# Side-chain replacements at an antibody interface with a Selenomonas excisionase-family protein

The target was an excisionase-family DNA binding domain-containing protein from Selenomonas.

Target sequence: MLYEQKILLTVKEFAKVSGLGETCIRNLVRVDGFPVLKNGRKYMIHRQAADKWLEEQAKGTGGHRAAV

Starting antibody Fv, numbered sequentially along each chain: VH: QVQLVQSGAEVKKPGASVKVSCKASGYTFTSYGINWVRQAPGQGLEWMGWINPGSGDTDYAQKVQGRVTMTADTSTSTAYMDLRSLRSDDTAVYYCAREFHPGSEDGREVWGQGTTVTVSS VL: DIVMTQTPLSLSVTPGQPASISCKSSQSLVDSDGFILLYWYLQKPGQPPQLLIYEGSFRASGVPDRFSGSGSGTDFTLKISRVEAEDVGIYYCMQDVQPPSTFGQGTKVEIK

Computed backbone of the complex, before any changes:
């Protein structure tokens, strides 16, 4: 896949590689700490940092809700 | 605290130039774009252009293309708007505004206080 | 350029009553990633504009929940459920889907 080698991805591109829906990713770019840059008018997701961020969410890093 | 402080009011004659400064503080200057917006007396808002202080990339409204240069000095965290060949219809309050980033902890849109530029013969 | 048309241009509202402002764009404000790039601003007398609503319907930090934005494509509405004295000023819609960013003409809201 073309997107596997890119460092910065659009919302559509990250949807294709992550298994998340576009609506979910649009919501993630509004979440504090999600690794996104703004390039002009476009949000660009840092692939490796986003992968790590999602891994930490699945493990419960933001999961004081999960650790209750 | 995020703050944008602009240079003082200017009175100019037609054909002159004005350079408005916008000093940023309280955040990483290169991480946010700066918009420039003007407002003629008793009128609405008009976007003039935008600069990315990190890359130096700019985008200008067609109406002012060729007369405007937007720059950023990262060593002083200051954005500049230079408007040349001034006309009476350039009389306005000029604002700089830090781009809004909804996902950032303090990504609020922040406006400078405005700089009044009066162009009269 | 995308033209932004606001109606009404002026409102006089009894305190505590609702207000509604319409904004229509000449083109869709949905970008290629599905974001709605429509913004609402309030400019209080003697102040710079302040962001109220971003991306069609999201309140900026510190904005009271009596402000709500809605709409899709080209037709957008700002509602104030109960107008207060501090809400007086000129309201602008703005699009940022393509340059130049453009504003509506403004809607002046007054208390009567």

All structures and effects described here were computed, and none was confirmed by experiment.

## The CDR-L1 loop

The predicted grip of the light Phe35Asp mutant on the target loosened greatly. The phenylalanine had rested against target Val11, Arg26, Val29 and Tyr43, and without it no reliable complex emerged. A short, charged side chain was probably a poor match for this largely nonpolar surface.

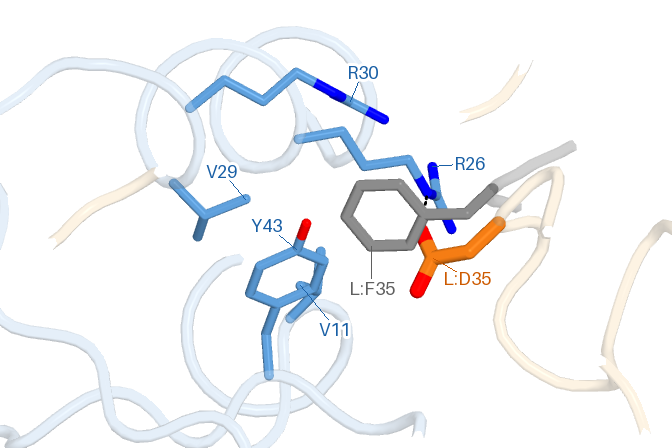
Light Phe35Asp beside target Val11, Arg26, Val29 and Tyr43, with the old side chain gray, the new one orange and target residues blue. Throughout, dashed lines are the polar contacts of just the one model drawn; a bond that most other predictions lack is treated as absent in the text.

For modelled binding, light Asp33Gly/Gly34Asp was strongly detrimental. Light Asp33 had touched target Val11, formed backbone-mediated hydrogen bonds with target Lys12 and Arg26, and paired with target Lys42. The mutant could not be placed confidently, suggesting that a carboxylate one position along was no substitute, although losing the original glycine may also have mattered.

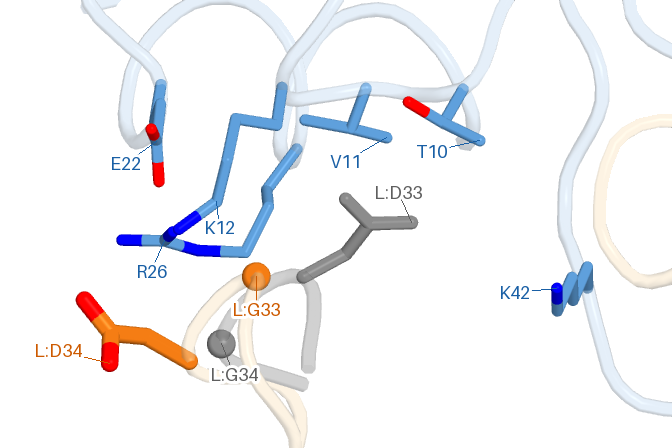
Light Asp33Gly/Gly34Asp with target Val11, Lys12, Arg26 and Lys42.

## Around target Arg41 and Arg26

Heavy Glu99Trp with light Ser101Asp was predicted to leave binding essentially unchanged, and the starting design remained the running best. Light position 101 exchanged a hydrogen bond to target Arg41 for a salt bridge, while the tryptophan found no lasting partner. Neighbouring contacts shifted too, including a new salt bridge between light Asp96 and target Lys38, without net benefit.

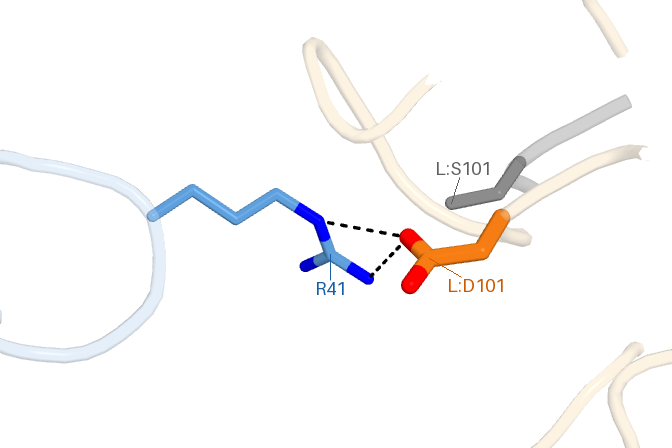
Light Ser101Asp beside target Arg41.

Light Asp96Gly rendered the antibody a more potent binder in the prediction and was carried forward. The aspartate's salt bridge, hydrogen bond and packing with target Arg41 gave way to a glancing contact, and heavy Asp59 and light Pro99 also released that arginine. Meanwhile, heavy Glu99 settled against target Gly40, and light Glu55 against target Tyr43. Removing the side chain may have allowed a better overall fit.

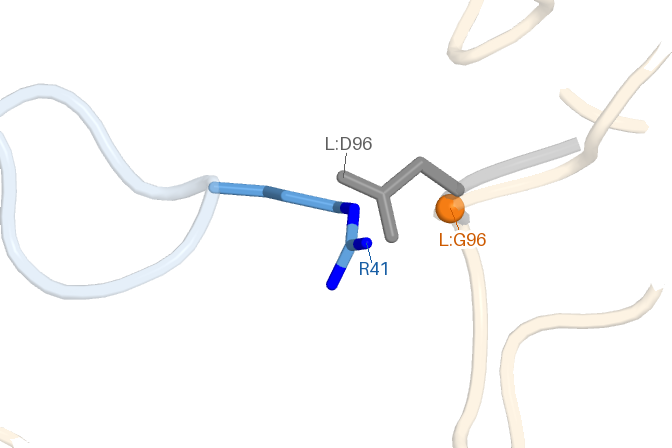
Light Asp96Gly beside target Arg41.

The light Gly34Ala mutant lost predicted affinity relative to the new running best. Alanine pressed against target Arg26, which glycine had only grazed, so lost contact could not explain the result. The loop may need a backbone conformation that glycine adopts more readily.

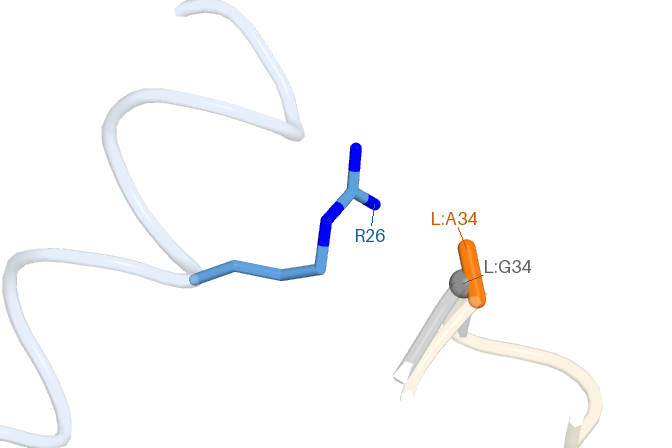
Light Gly34Ala beside target Arg26.

Introducing heavy Glu105Lys with light Asp33Leu gave much looser computed binding. Heavy Glu105 had merely brushed target Asp32, whereas light Asp33 had held target Lys12, Arg26 and Lys42 through polar bonds. No dependable pose remained. Leucine's inability to form a salt bridge was a plausible cause, though this mutant alone could not separate the replacements.

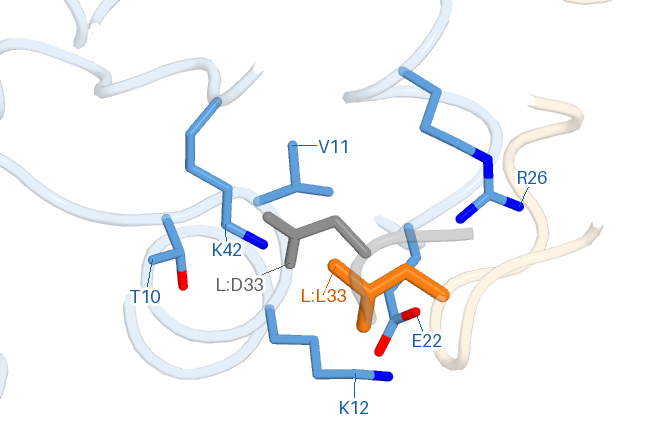
Light Asp33Leu, laid onto the earlier design's pose, with target Val11, Lys12, Arg26 and Lys42.

The modelled grip of the light Leu37Asp mutant slackened sharply. Leucine had lain at the edge of target Arg41, and aspartate made no persistent target contact despite its complementary charge. The leucine may have helped support its own loop.

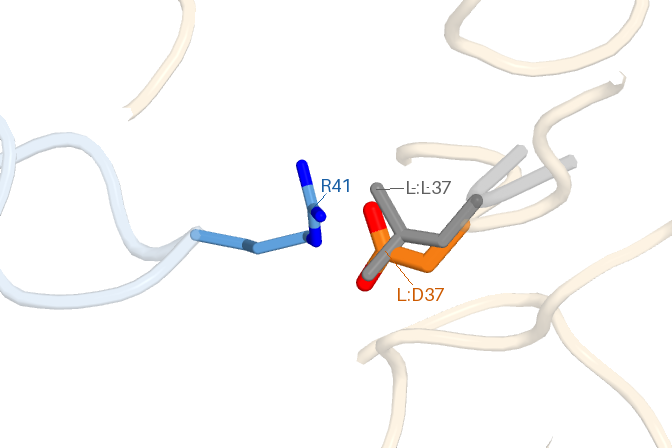
Light Leu37Asp beside target Arg41.

## The light-chain surface facing target Arg30 and Arg41

Light Phe58Arg, in CDR-L2, was highly detrimental to predicted binding. Like the ring it replaced, the arginine lay against target Arg30, but it brought a positive charge that was probably repelled there. Light Glu55 also lost its hold on target Tyr43, and new CDR-L3 contacts with target Arg41 did not compensate.

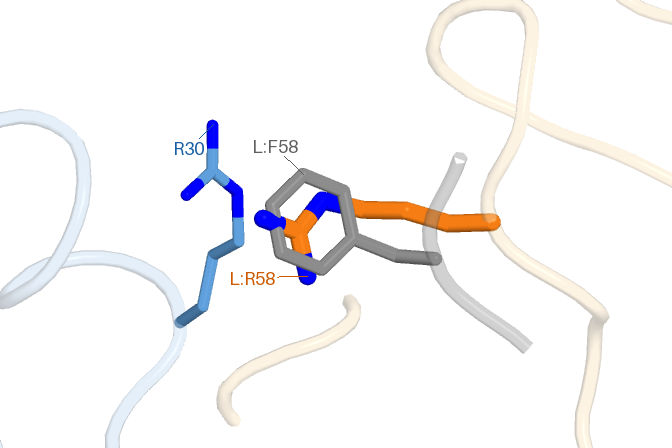
Light Phe58Arg beside target Arg30.

Light Met94Leu/Pro100Thr was predicted to strengthen binding, and both replacements joined the running best. In this CDR-L3 pair, position 94 skimmed target Arg41 before and after, and position 100 had no stable target contact in either form. The contacts therefore did not explain the gain, and neither replacement could be credited alone.

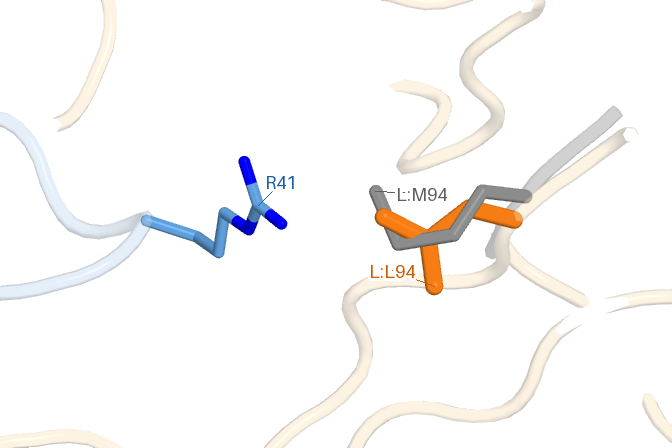
Light Met94Leu beside target Arg41.

Light Phe35Tyr/Glu55Leu rendered the antibody far less potent in modelled binding. Light Glu55 had formed a salt bridge with target Arg30 and a hydrogen bond with target Tyr43, neither available to a leucine side chain. Tyrosine added a hydroxyl to the ring facing target Val11 and Val29. Either change could have accounted for the lack of a well-defined complex.

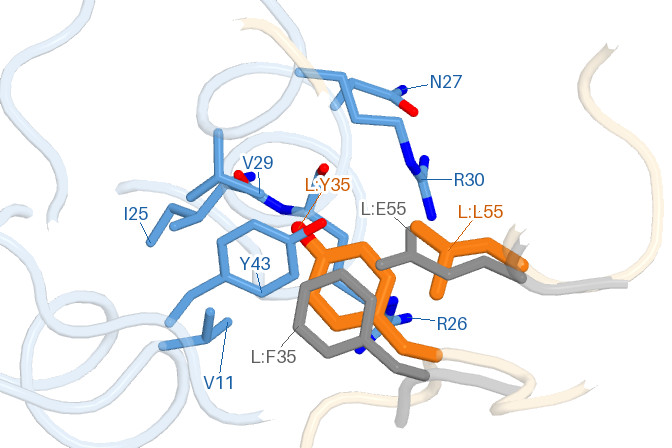
Light Phe35Tyr/Glu55Leu, laid onto the earlier design's pose, with target Val11, Val29, Arg30 and Tyr43.

The light Phe35Tyr/Leu37Thr mutant lost much of its predicted affinity, and its placement was uncertain. In the running best, light Leu37 lay against target Arg41, which the shorter threonine might not reach. Tyrosine had now featured in two large losses, suggesting that its hydroxyl was poorly accommodated, but it was never tested alone.

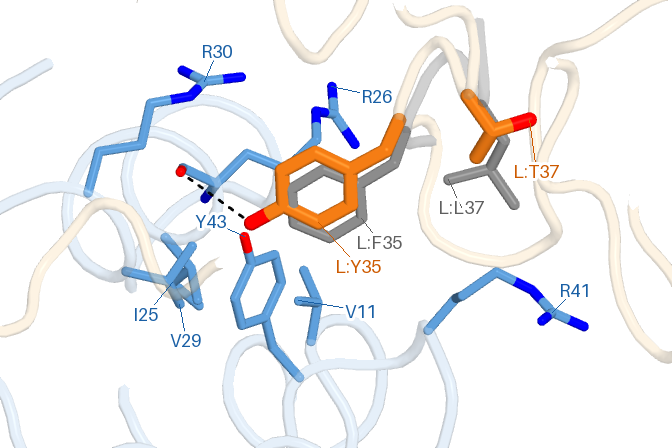
Light Phe35Tyr/Leu37Thr with target Val11, Val29, Arg41 and Tyr43.

## CDR-H3 and the surrounding loops

Introducing heavy Glu105Lys alone left computed binding about steady, and it was not retained. Both side chains only brushed target Asp32, apparently too lightly for charge to matter. This pointed to light Asp33Leu as the likely source of the earlier paired loss.

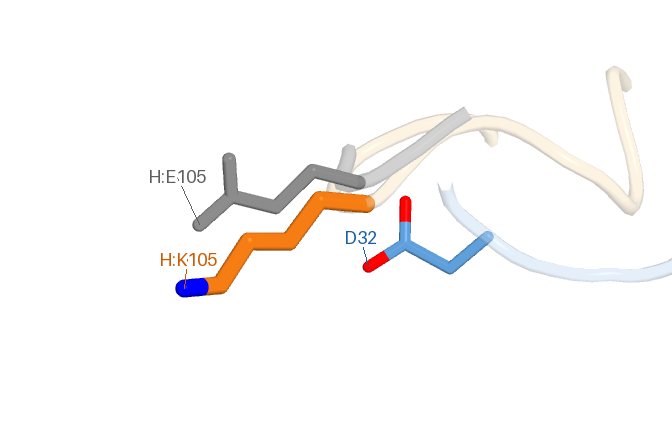
Heavy Glu105Lys beside target Asp32.

The predicted grip of the heavy Phe100Met/Gly103Phe mutant tightened, making it the running best. Heavy Gly103 had only skirted target residues 29 to 33. Phenylalanine there lay across target Val36, Leu37, Lys38 and Tyr43, and its backbone hydrogen-bonded to that of target Gly33. Heavy positions 100 and 101 gave up hydrogen bonds to target Lys38 and Val36, respectively. Covering the target's strands with a ring plausibly outweighed these losses, although the replacements were not separated.

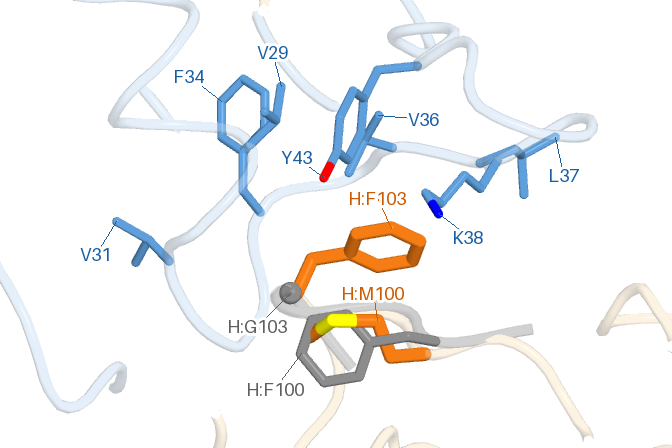
Heavy Phe100Met/Gly103Phe with target Val36, Leu37, Lys38 and Tyr43.

Heavy Asn52Ala with light Asp31Tyr was severely detrimental to modelled binding, leaving no trustworthy pose. Alanine removed the CDR-H2 amide that had hydrogen-bonded to target Asn39, while tyrosine put bulk in place of a negative charge near target Lys42. Either or both could have been responsible.

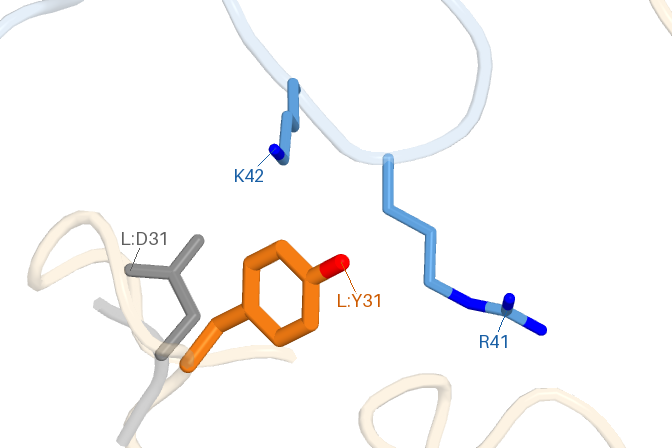
Light Asp31Tyr with target Arg41 and Lys42.

Light Tyr54Ala/Glu55Gln was predicted to weaken binding greatly. The framework tyrosine had leaned on target Arg30, while the glutamate paired with its charge and bonded to target Tyr43. The mutant found no convincing orientation, perhaps because the arginine lost an aromatic neighbour and a countercharge together.

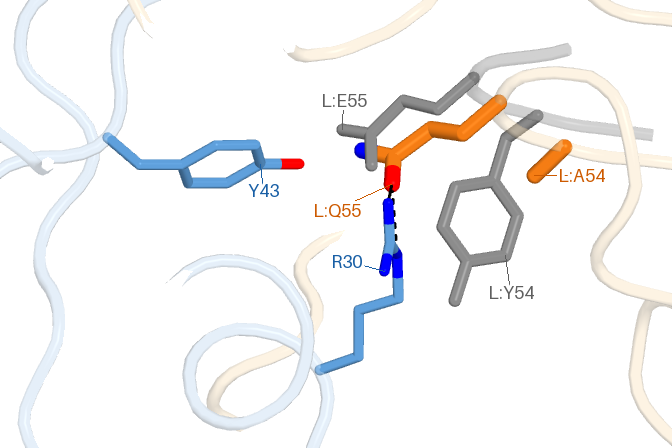
Light Tyr54Ala/Glu55Gln with target Arg30 and Tyr43.

Heavy His101Leu/Pro102Gly made the antibody a far less potent binder in the prediction. Leucine preserved the contact with target Lys38, but glycine lost the proline's packing against target Arg30 and Tyr43. Heavy Phe103 also left target Gly33, Val36 and Leu37 and met target Arg30. The rigid proline may have held that ring in position, though a role for the histidine could not be excluded.

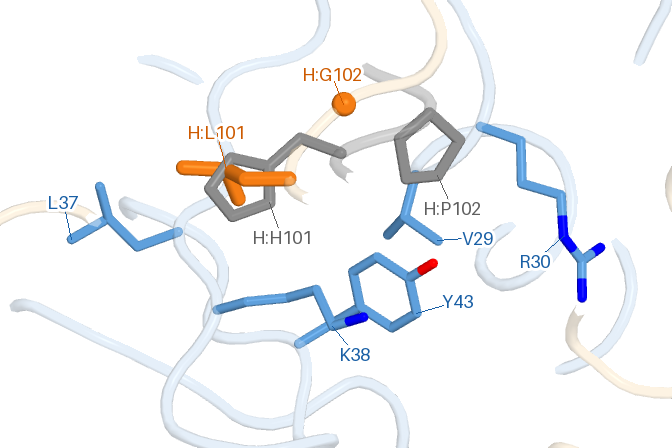
Heavy His101Leu/Pro102Gly with target Arg30, Leu37, Lys38 and Tyr43.

## The interface as a whole

The best design combined light Met94Leu/Asp96Gly/Pro100Thr with heavy Phe100Met/Gly103Phe. Its interface was modelled with confidence, and its predicted binding was far better than that of the starting design.

Final sequence: VH: QVQLVQSGAEVKKPGASVKVSCKASGYTFTSYGINWVRQAPGQGLEWMGWINPGSGDTDYAQKVQGRVTMTADTSTSTAYMDLRSLRSDDTAVYYCAREMHPFSEDGREVWGQGTTVTVSS VL: DIVMTQTPLSLSVTPGQPASISCKSSQSLVDSDGFILLYWYLQKPGQPPQLLIYEGSFRASGVPDRFSGSGSGTDFTLKISRVEAEDVGIYYCLQGVQPTSTFGQGTKVEIK

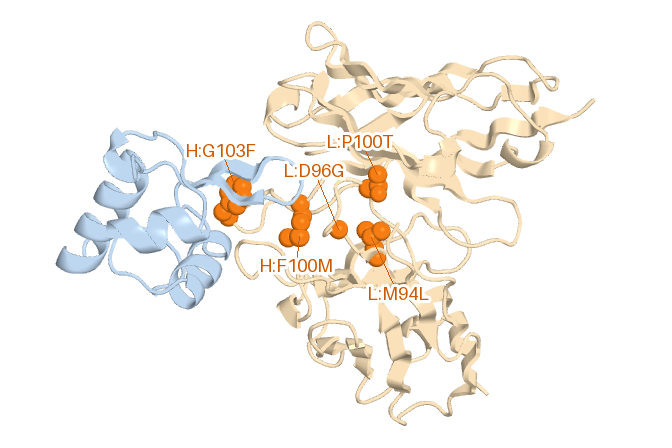
The whole final complex, with the target pale blue, the binder pale orange and side chains that differ from the start as orange spheres.

On the light chain, the predictions favored Asp33 facing target Lys42, glycine at 34, Phe35 on the patch around target Val11 and Val29, and Leu37 beside target Arg41. Target Arg30 was best served by acidic light Glu55 together with aromatic light Tyr54 and Phe58. Glycine was preferred to aspartate at light 96, and light Leu94 and Thr100 were favored as a pair.

On the heavy chain, they favored keeping His101 and Pro102 and placing Phe103, accompanied by Met100, across the target's strands. Support for heavy Asn52 opposite target Asn39 came only from a paired replacement.

The predictions argued against negative charge at light 35 or 37, positive charge at light 58, and moving or removing the carboxylate at light 33. Adding a complementary charge at the margins brought no evident gain, so the favored course was to preserve the established polar anchors and extend nonpolar packing.